# Designing a minibinder for a Halanaerobium nucleotidyl transferase domain protein

A phenylalanine stands at the centre of this binding site, projecting from a target helix to meet two helices of an 85-residue minibinder. The target is a polymerase nucleotidyl transferase domain-containing protein from Halanaerobium. Every structure and outcome here comes from computation, and none from measurement.

Target sequence: MTGQEIIEFLQSNRSILNRFGIKSIALFGSYVSGQANNNSDIDLLVEFKEGEKTFDNYMDLKFYLEDNLNKDVDLVIKDALKEELKEDILGSAKYAQA

Starting binder: SMEEKKMIKALKEFAEEHFELVVNDLRERLGLSLKDAEKMAEKILGKTMKRVFEILPGKGPSVKEIRKEFIKSLHEILEEEIAKQ

This is the structural model for those sequences.
Amino acid sequence: MTGQEIIEFLQSNRSILNRFGIKSIALFGSYVSGQANNNSDIDLLVEFKEGEKTFDNYMDLKFYLEDNLNKDVDLVIKDALKEELKEDILGSAKYAQA
Amino acid sequence: SMEEKKMIKALKEFAEEHFELVVNDLRERLGLSLKDAEKMAEKILGKTMKRVFEILPGKGPSVKEIRKEFIKSLHEILEEEIAKQ
């Protein structure tokens, strides 16, 4: 599974993903840089809508994505990113369009 | 050791990342005040860090391995604590 295939999945299923309370979702990390292998986790950057930032929504989204992608998914919360990490992650992230 | 210090630092950063999510869960699911939810969230995240530190070897695990165990443990501990209510 390629990074482009992951982006297409996220875009095609955006309405379902929005039910978990997300405002945005983006691919970053090894699947964007081309360094991913069969054991690589899918790294996703997420924002939750105001009032929907709960651990239940976080885990439900994680489980949904893992079940559909057959890969481990690492959800990183965008508004919790440390300042020193923001430039690297945000500069390379590929957002799924609403 | 230096390796243990690195694991503790990573665990603290993961706890900071998820703190608000846990607080919001506790407020919604248990009806707690903000202050009480924050206190309970600190307890839950502290137990999570302790469990991860006890499960993983102090040397060898990558940051990604630590994060995987942290998220798994946080989920389990949060549900355990809510069930006690």

That phenylalanine is target Phe55. Binder helix 1 runs past it and reaches target Ile77 and Lys82, while helix 3 covers its ring and extends to a group of target aspartates. Each step edits the parent sequence, meaning the best design so far.

1. What happens with p.Asp25Leu and p.Arg29Lys in helix 1? Predicted affinity falls. Binder Asp25 hydrogen-bonds to the backbone of target Phe55 and Asp56, whereas leucine can only rest against those residues. Binder Lys29 keeps arginine's salt bridge to Asp56 but loses its packing there. The missing backbone bonds are a plausible cause, though the two edits cannot be separated.

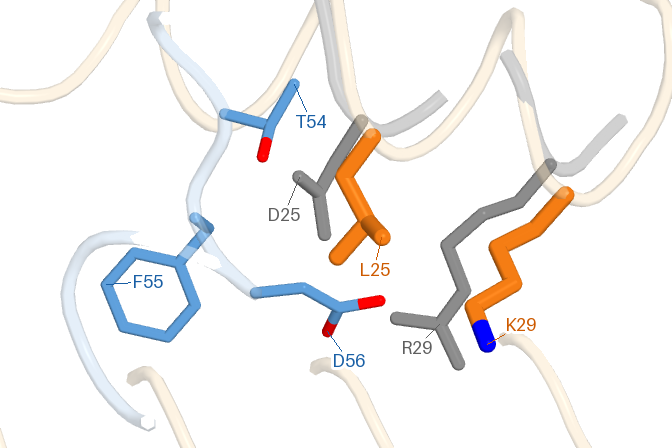
The edits p.Asp25Leu and p.Arg29Lys, with old side chains in gray, new ones in orange, and target Thr54, Phe55 and Asp56 in blue. Throughout, dashed lines are the polar contacts of just the one model drawn; the text follows the consensus of the predictions, so the two can differ.

2. How do p.Lys68Arg and p.Leu74Tyr fare in helix 3? They come out far behind in the prediction. In the parent sequence, Lys68 pairs with target Asp41 and Asp72, and Leu74 lies against target Phe55. The variant cannot be placed reliably, so its contacts are unknown. Arginine preserves the charge, which casts some suspicion on the bulkier, more polar tyrosine.

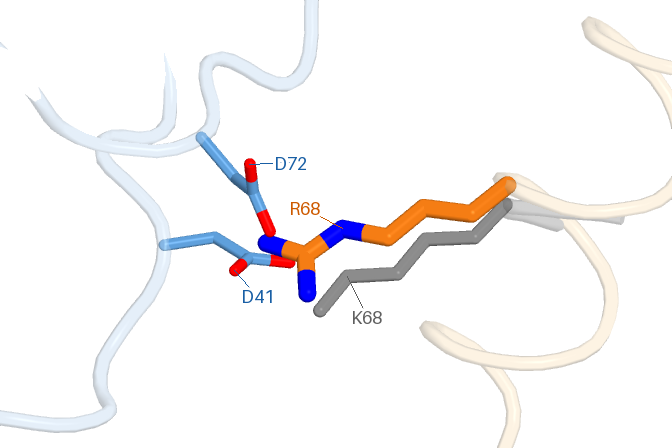
The edit p.Lys68Arg near target Asp41 and Asp72, with the variant laid onto the parent's pose.

3. What does p.Glu17Ile do by itself? Predicted binding is much weaker. Both side chains reach from helix 1 to touch target Ile77 and Ala80, but only glutamate hydrogen-bonds to the Ile77 backbone. Binder His18 also loses contact with target Tyr58, and binder Arg67 loses its bond to the backbone of target Leu75. The glutamate probably helps seat the wider interface.

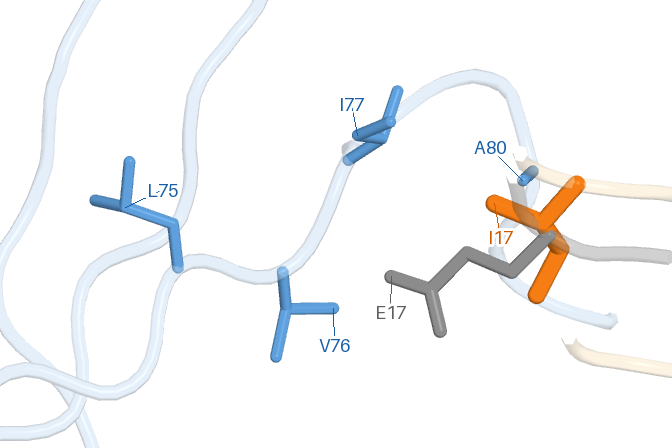
The edit p.Glu17Ile beside target Leu75, Val76, Ile77 and Ala80.

4. Where do p.Glu13Asp and p.His18Gln leave the design? Predicted affinity stays about level, and neither helix 1 edit is kept. The shorter Asp13 adds a salt bridge to target Lys82, while Gln18 gives up histidine's hydrogen bond to target Tyr58 and only grazes that area. A gain may offset a loss, or both may matter little.

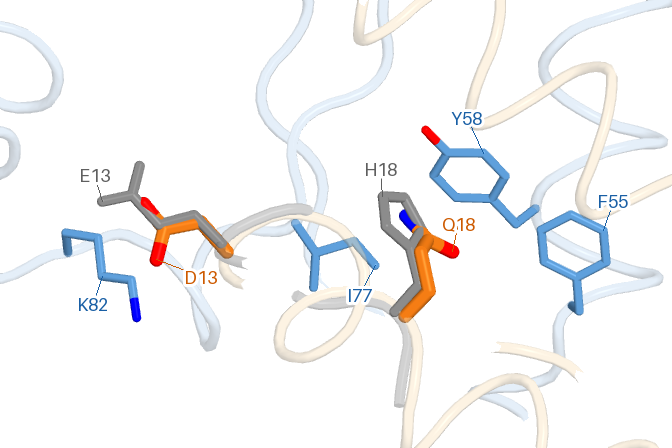
The edits p.His18Gln and p.Glu13Asp with target Phe55, Tyr58, Ile77 and Lys82.

5. What follows from the charge reversal p.Glu28Lys? The prediction hardly moves, so the parent sequence stands. Binder Glu28, on helix 1, just brushes target Gly51 and Thr54, and lysine brushes only Thr54. Neither seems engaged enough in this design for its charge to count.

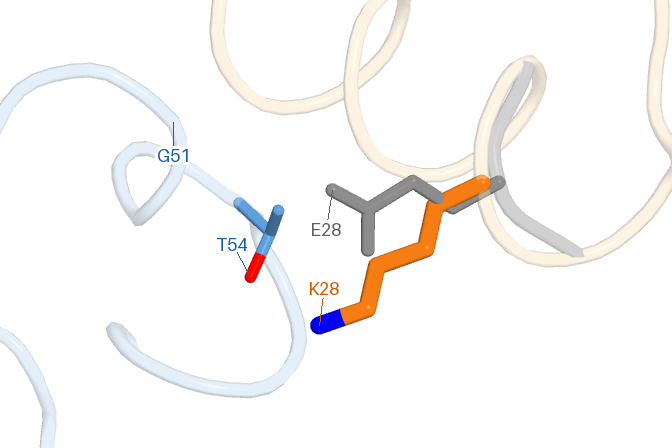
The edit p.Glu28Lys near target Gly51 and Thr54.

6. How does the design respond to p.Lys39Ala and p.Glu80Ser? It comes out ahead in the prediction and becomes the parent sequence. Binder positions 39, in helix 2, and 80, in helix 3, have no lasting contact with the target before or after. Two long, charged side chains become small and neutral, but the contacts do not explain the gain.

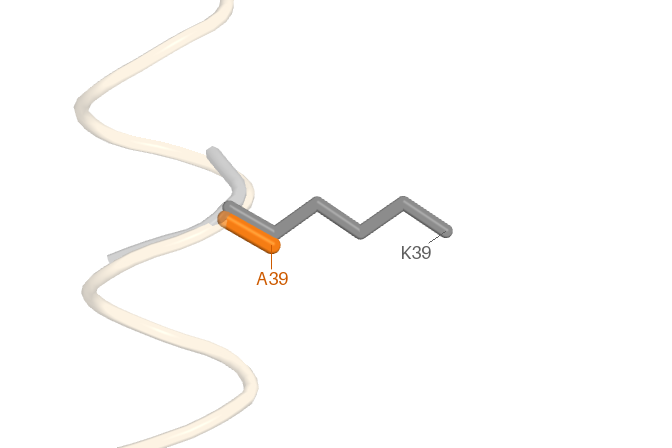
The edit p.Lys39Ala, with no target residue close enough to draw.

7. What comes of pairing p.His18Gln with p.Met40Phe? Predicted binding is essentially unchanged, and the pair is set aside. Glutamine again loses the hydrogen bond and close fit to target Tyr58, while position 40 in helix 2 makes no steady contact either way. Together with step 4, this suggests that the histidine's contacts are dispensable.

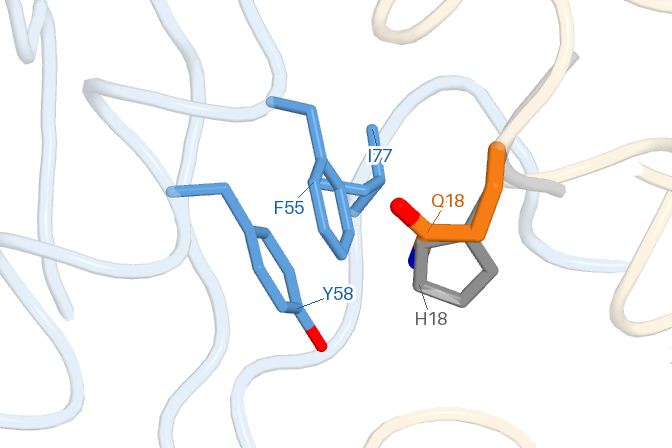
The edit p.His18Gln beside target Phe55, Tyr58 and Ile77.

8. What is the effect of p.Glu20Asp with p.Asp25Val? Predicted affinity falls sharply, and no dependable arrangement of the complex emerges. In the parent sequence, Glu20 forms a salt bridge with target Lys53, and Asp25 bonds to the target backbone at Phe55 and Asp56. Aspartate has less reach than glutamate, and valine's side chain cannot hydrogen-bond, so either edit could be responsible.

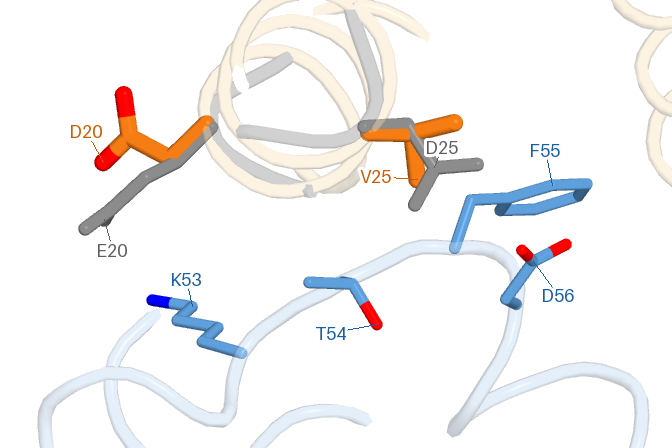
The edits p.Asp25Val and p.Glu20Asp laid onto the parent's pose, near target Lys53, Thr54, Phe55 and Asp56.

9. How do p.Asn24Asp, p.Asp25Asn and p.Arg67His perform together? This variant ends up far behind in the prediction, with its position on the target uncertain. All three original binder residues bond to target backbone: Asn24 at Lys53, Asp25 at Phe55 and Asp56, and Arg67 at Leu75. Arg67 also pairs with target Asp74, which a shorter, mostly neutral histidine is unlikely to match. No single edit can be blamed.

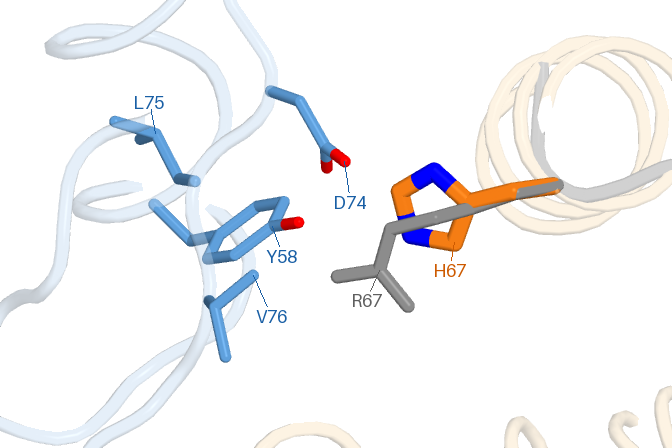
The edit p.Arg67His superimposed on the parent's pose, with target Tyr58, Asp74, Leu75 and Val76.

10. What about p.Asn24Phe, p.Arg29Lys and p.Leu78Ala? Predicted binding is far weaker, and the binder finds no trustworthy placement. Phenylalanine cannot reproduce asparagine's bond to the backbone of target Lys53, lysine alters the partner of target Asp56, and alanine removes most of a side chain that covers target Phe55. Any of these may contribute.

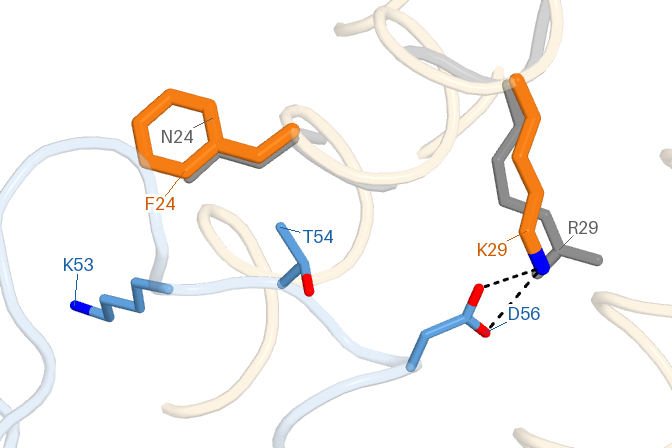
The edits p.Asn24Phe and p.Arg29Lys with target Lys53, Thr54 and Asp56.

11. Where do p.Glu13Asp, p.Glu28Lys and p.Ser62Thr lead? Predicted affinity rises, and all three enter the parent sequence. Binder Asp13 again gains a salt bridge to target Lys82. This time Lys28 settles against target Thr54 and hydrogen-bonds to the backbone of target Gly51, while binder loop position 62 stays out of steady contact. The new polar contacts may help, but steps 4 and 5 include those same edits without a gain, so the credit belongs to the combination.

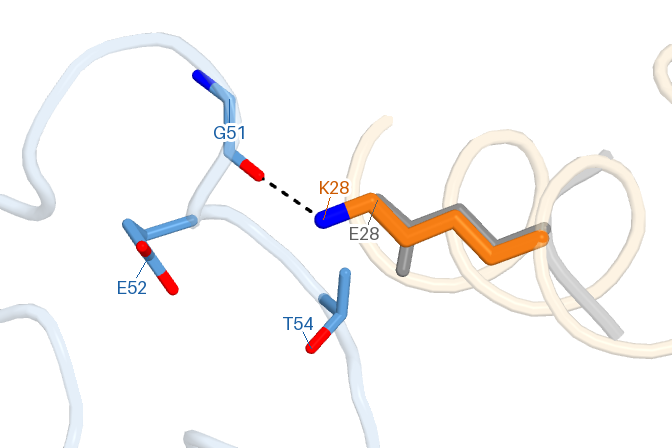
The edit p.Glu28Lys beside target Gly51, Glu52 and Thr54.

12. What do p.Glu17Asn and p.Asp25Met bring? They bring a large fall in predicted affinity. The shorter Asn17 touches target Ala80 but no longer bonds to Ile77. Met25 lies against target Phe55 and Asp56 without bonding to their backbone. Elsewhere, binder His18 leaves target Tyr58 and binder Ile71 meets Phe55. Losing backbone anchors at both positions may let the binder shift.

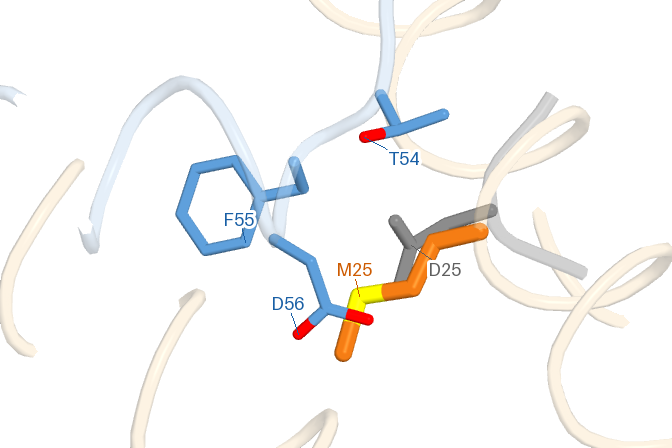
The edit p.Asp25Met with target Thr54, Phe55 and Asp56.

13. How does p.Asp25Thr fare alone? Predicted binding is stronger, and the edit is carried forward. Threonine keeps a hydrogen bond to the backbone of target Phe55, although aspartate's packing and its bond to target Asp56 disappear. It also removes a negative charge from beside Asp56. Relief of that repulsion, with a backbone bond preserved, probably outweighs the lost contacts.

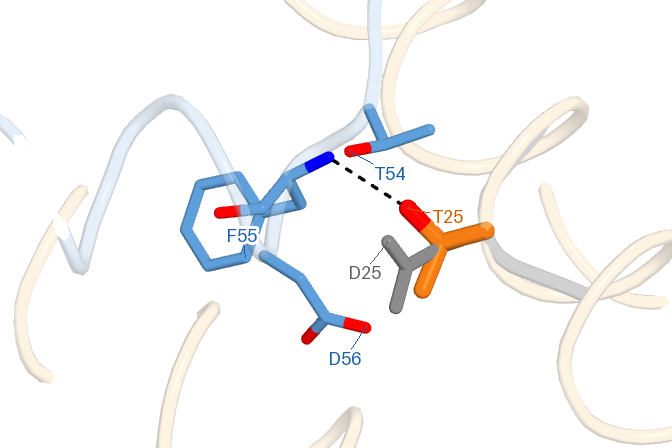
The edit p.Asp25Thr with target Thr54, Phe55 and Asp56.

14. What results from p.Leu21Met and p.Asn24Arg? The pair comes out far behind in the prediction. Met21 touches the same target residues as leucine, including Phe55, Tyr58 and Ile77, but its main chain no longer bonds to that of Phe55. Arg24 trades the bond to target Lys53's backbone for contact with Gly51 and Thr54. Binder Glu17 and His18 lose their hydrogen bonds too, suggesting that one or both longer side chains displace helix 1.

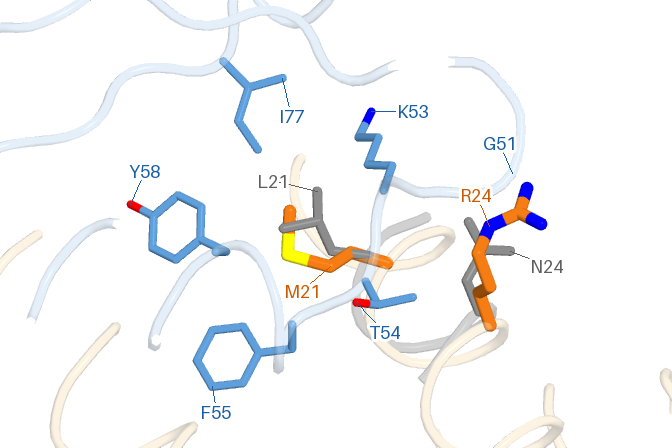
The edits p.Leu21Met and p.Asn24Arg among target Gly51, Lys53, Thr54, Phe55, Tyr58 and Ile77.

15. What does p.Glu17Trp change? Predicted affinity falls steeply. Tryptophan touches target Ala80 and bonds to its backbone, but the bond to target Ile77 is gone. Binder Asp13 also loses its packing against target Lys82, and His18 parts from target Tyr58. As in steps 3 and 12, the Ile77 bond appears important, and a bond made nearby seems no substitute.

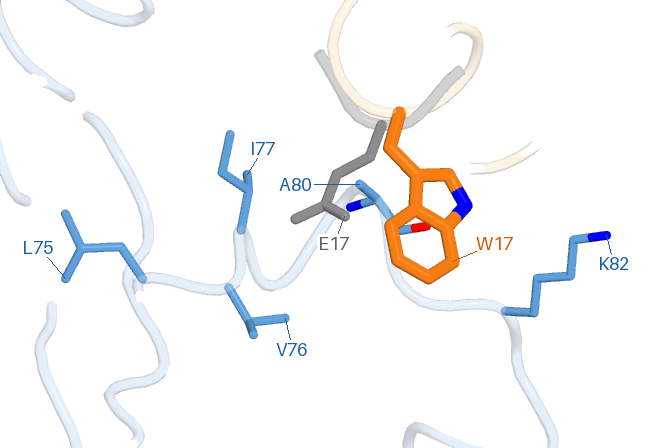
The edit p.Glu17Trp near target Leu75, Val76, Ile77, Ala80 and Lys82.

16. How does p.Asn24Trp compare? Predicted binding is weaker, so the parent sequence keeps asparagine. The large ring only skims target Gly51, Lys53 and Thr54, and the hydrogen bond to the Lys53 backbone is lost. This target loop apparently offers a small polar side chain a partner while giving an aromatic one little to bury against.

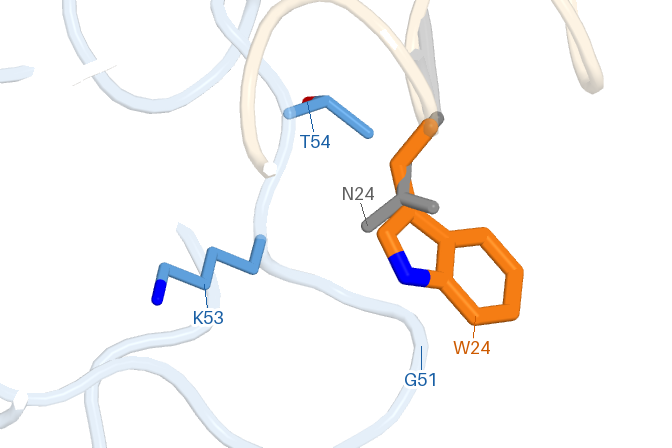
The edit p.Asn24Trp beside target Gly51, Lys53 and Thr54.

The best design overall comes from step 13 and carries p.Glu13Asp, p.Asp25Thr, p.Glu28Lys, p.Lys39Ala, p.Ser62Thr and p.Glu80Ser. It comes out far ahead of the start in the prediction, with a confidently modelled interface.

Final binder: SMEEKKMIKALKDFAEEHFELVVNTLRKRLGLSLKDAEAMAEKILGKTMKRVFEILPGKGPTVKEIRKEFIKSLHEILESEIAKQ

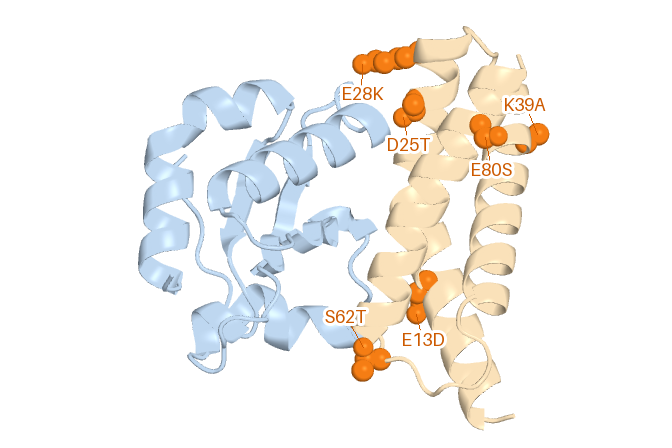
The whole final complex, with the target pale blue, the binder pale orange, and side chains that differ from the start as orange spheres.

The predictions favor a binder whose helix 1 hydrogen-bonds to exposed target backbone: Glu17 to Ile77, Asn24 to Lys53 and Thr25 to Phe55. Single edits support all three choices. At position 25, the preferred side chain is a neutral hydroxyl-bearing one that keeps a backbone bond without repelling target Asp56.

The favored design surrounds target Phe55 with binder Leu21, Leu74, His75 and Leu78, and sets Ile71 against target Tyr58 and Met59. Complementary charges border this largely nonpolar core. Binder Asp13 and Glu16 meet target Lys82, Glu20 meets Lys53, Arg29 meets Asp56, and Lys64, Arg67 and Lys68 face the target's aspartate cluster. These preferences are less certain, because those positions are edited only in combination or not at all.

The predictions tolerate glutamine at binder position 18 and lysine at 28. They argue against replacing Glu17, or exchanging the small polar residues at 24 and 25 for bulky or purely hydrophobic ones, even when the replacement still touches the target.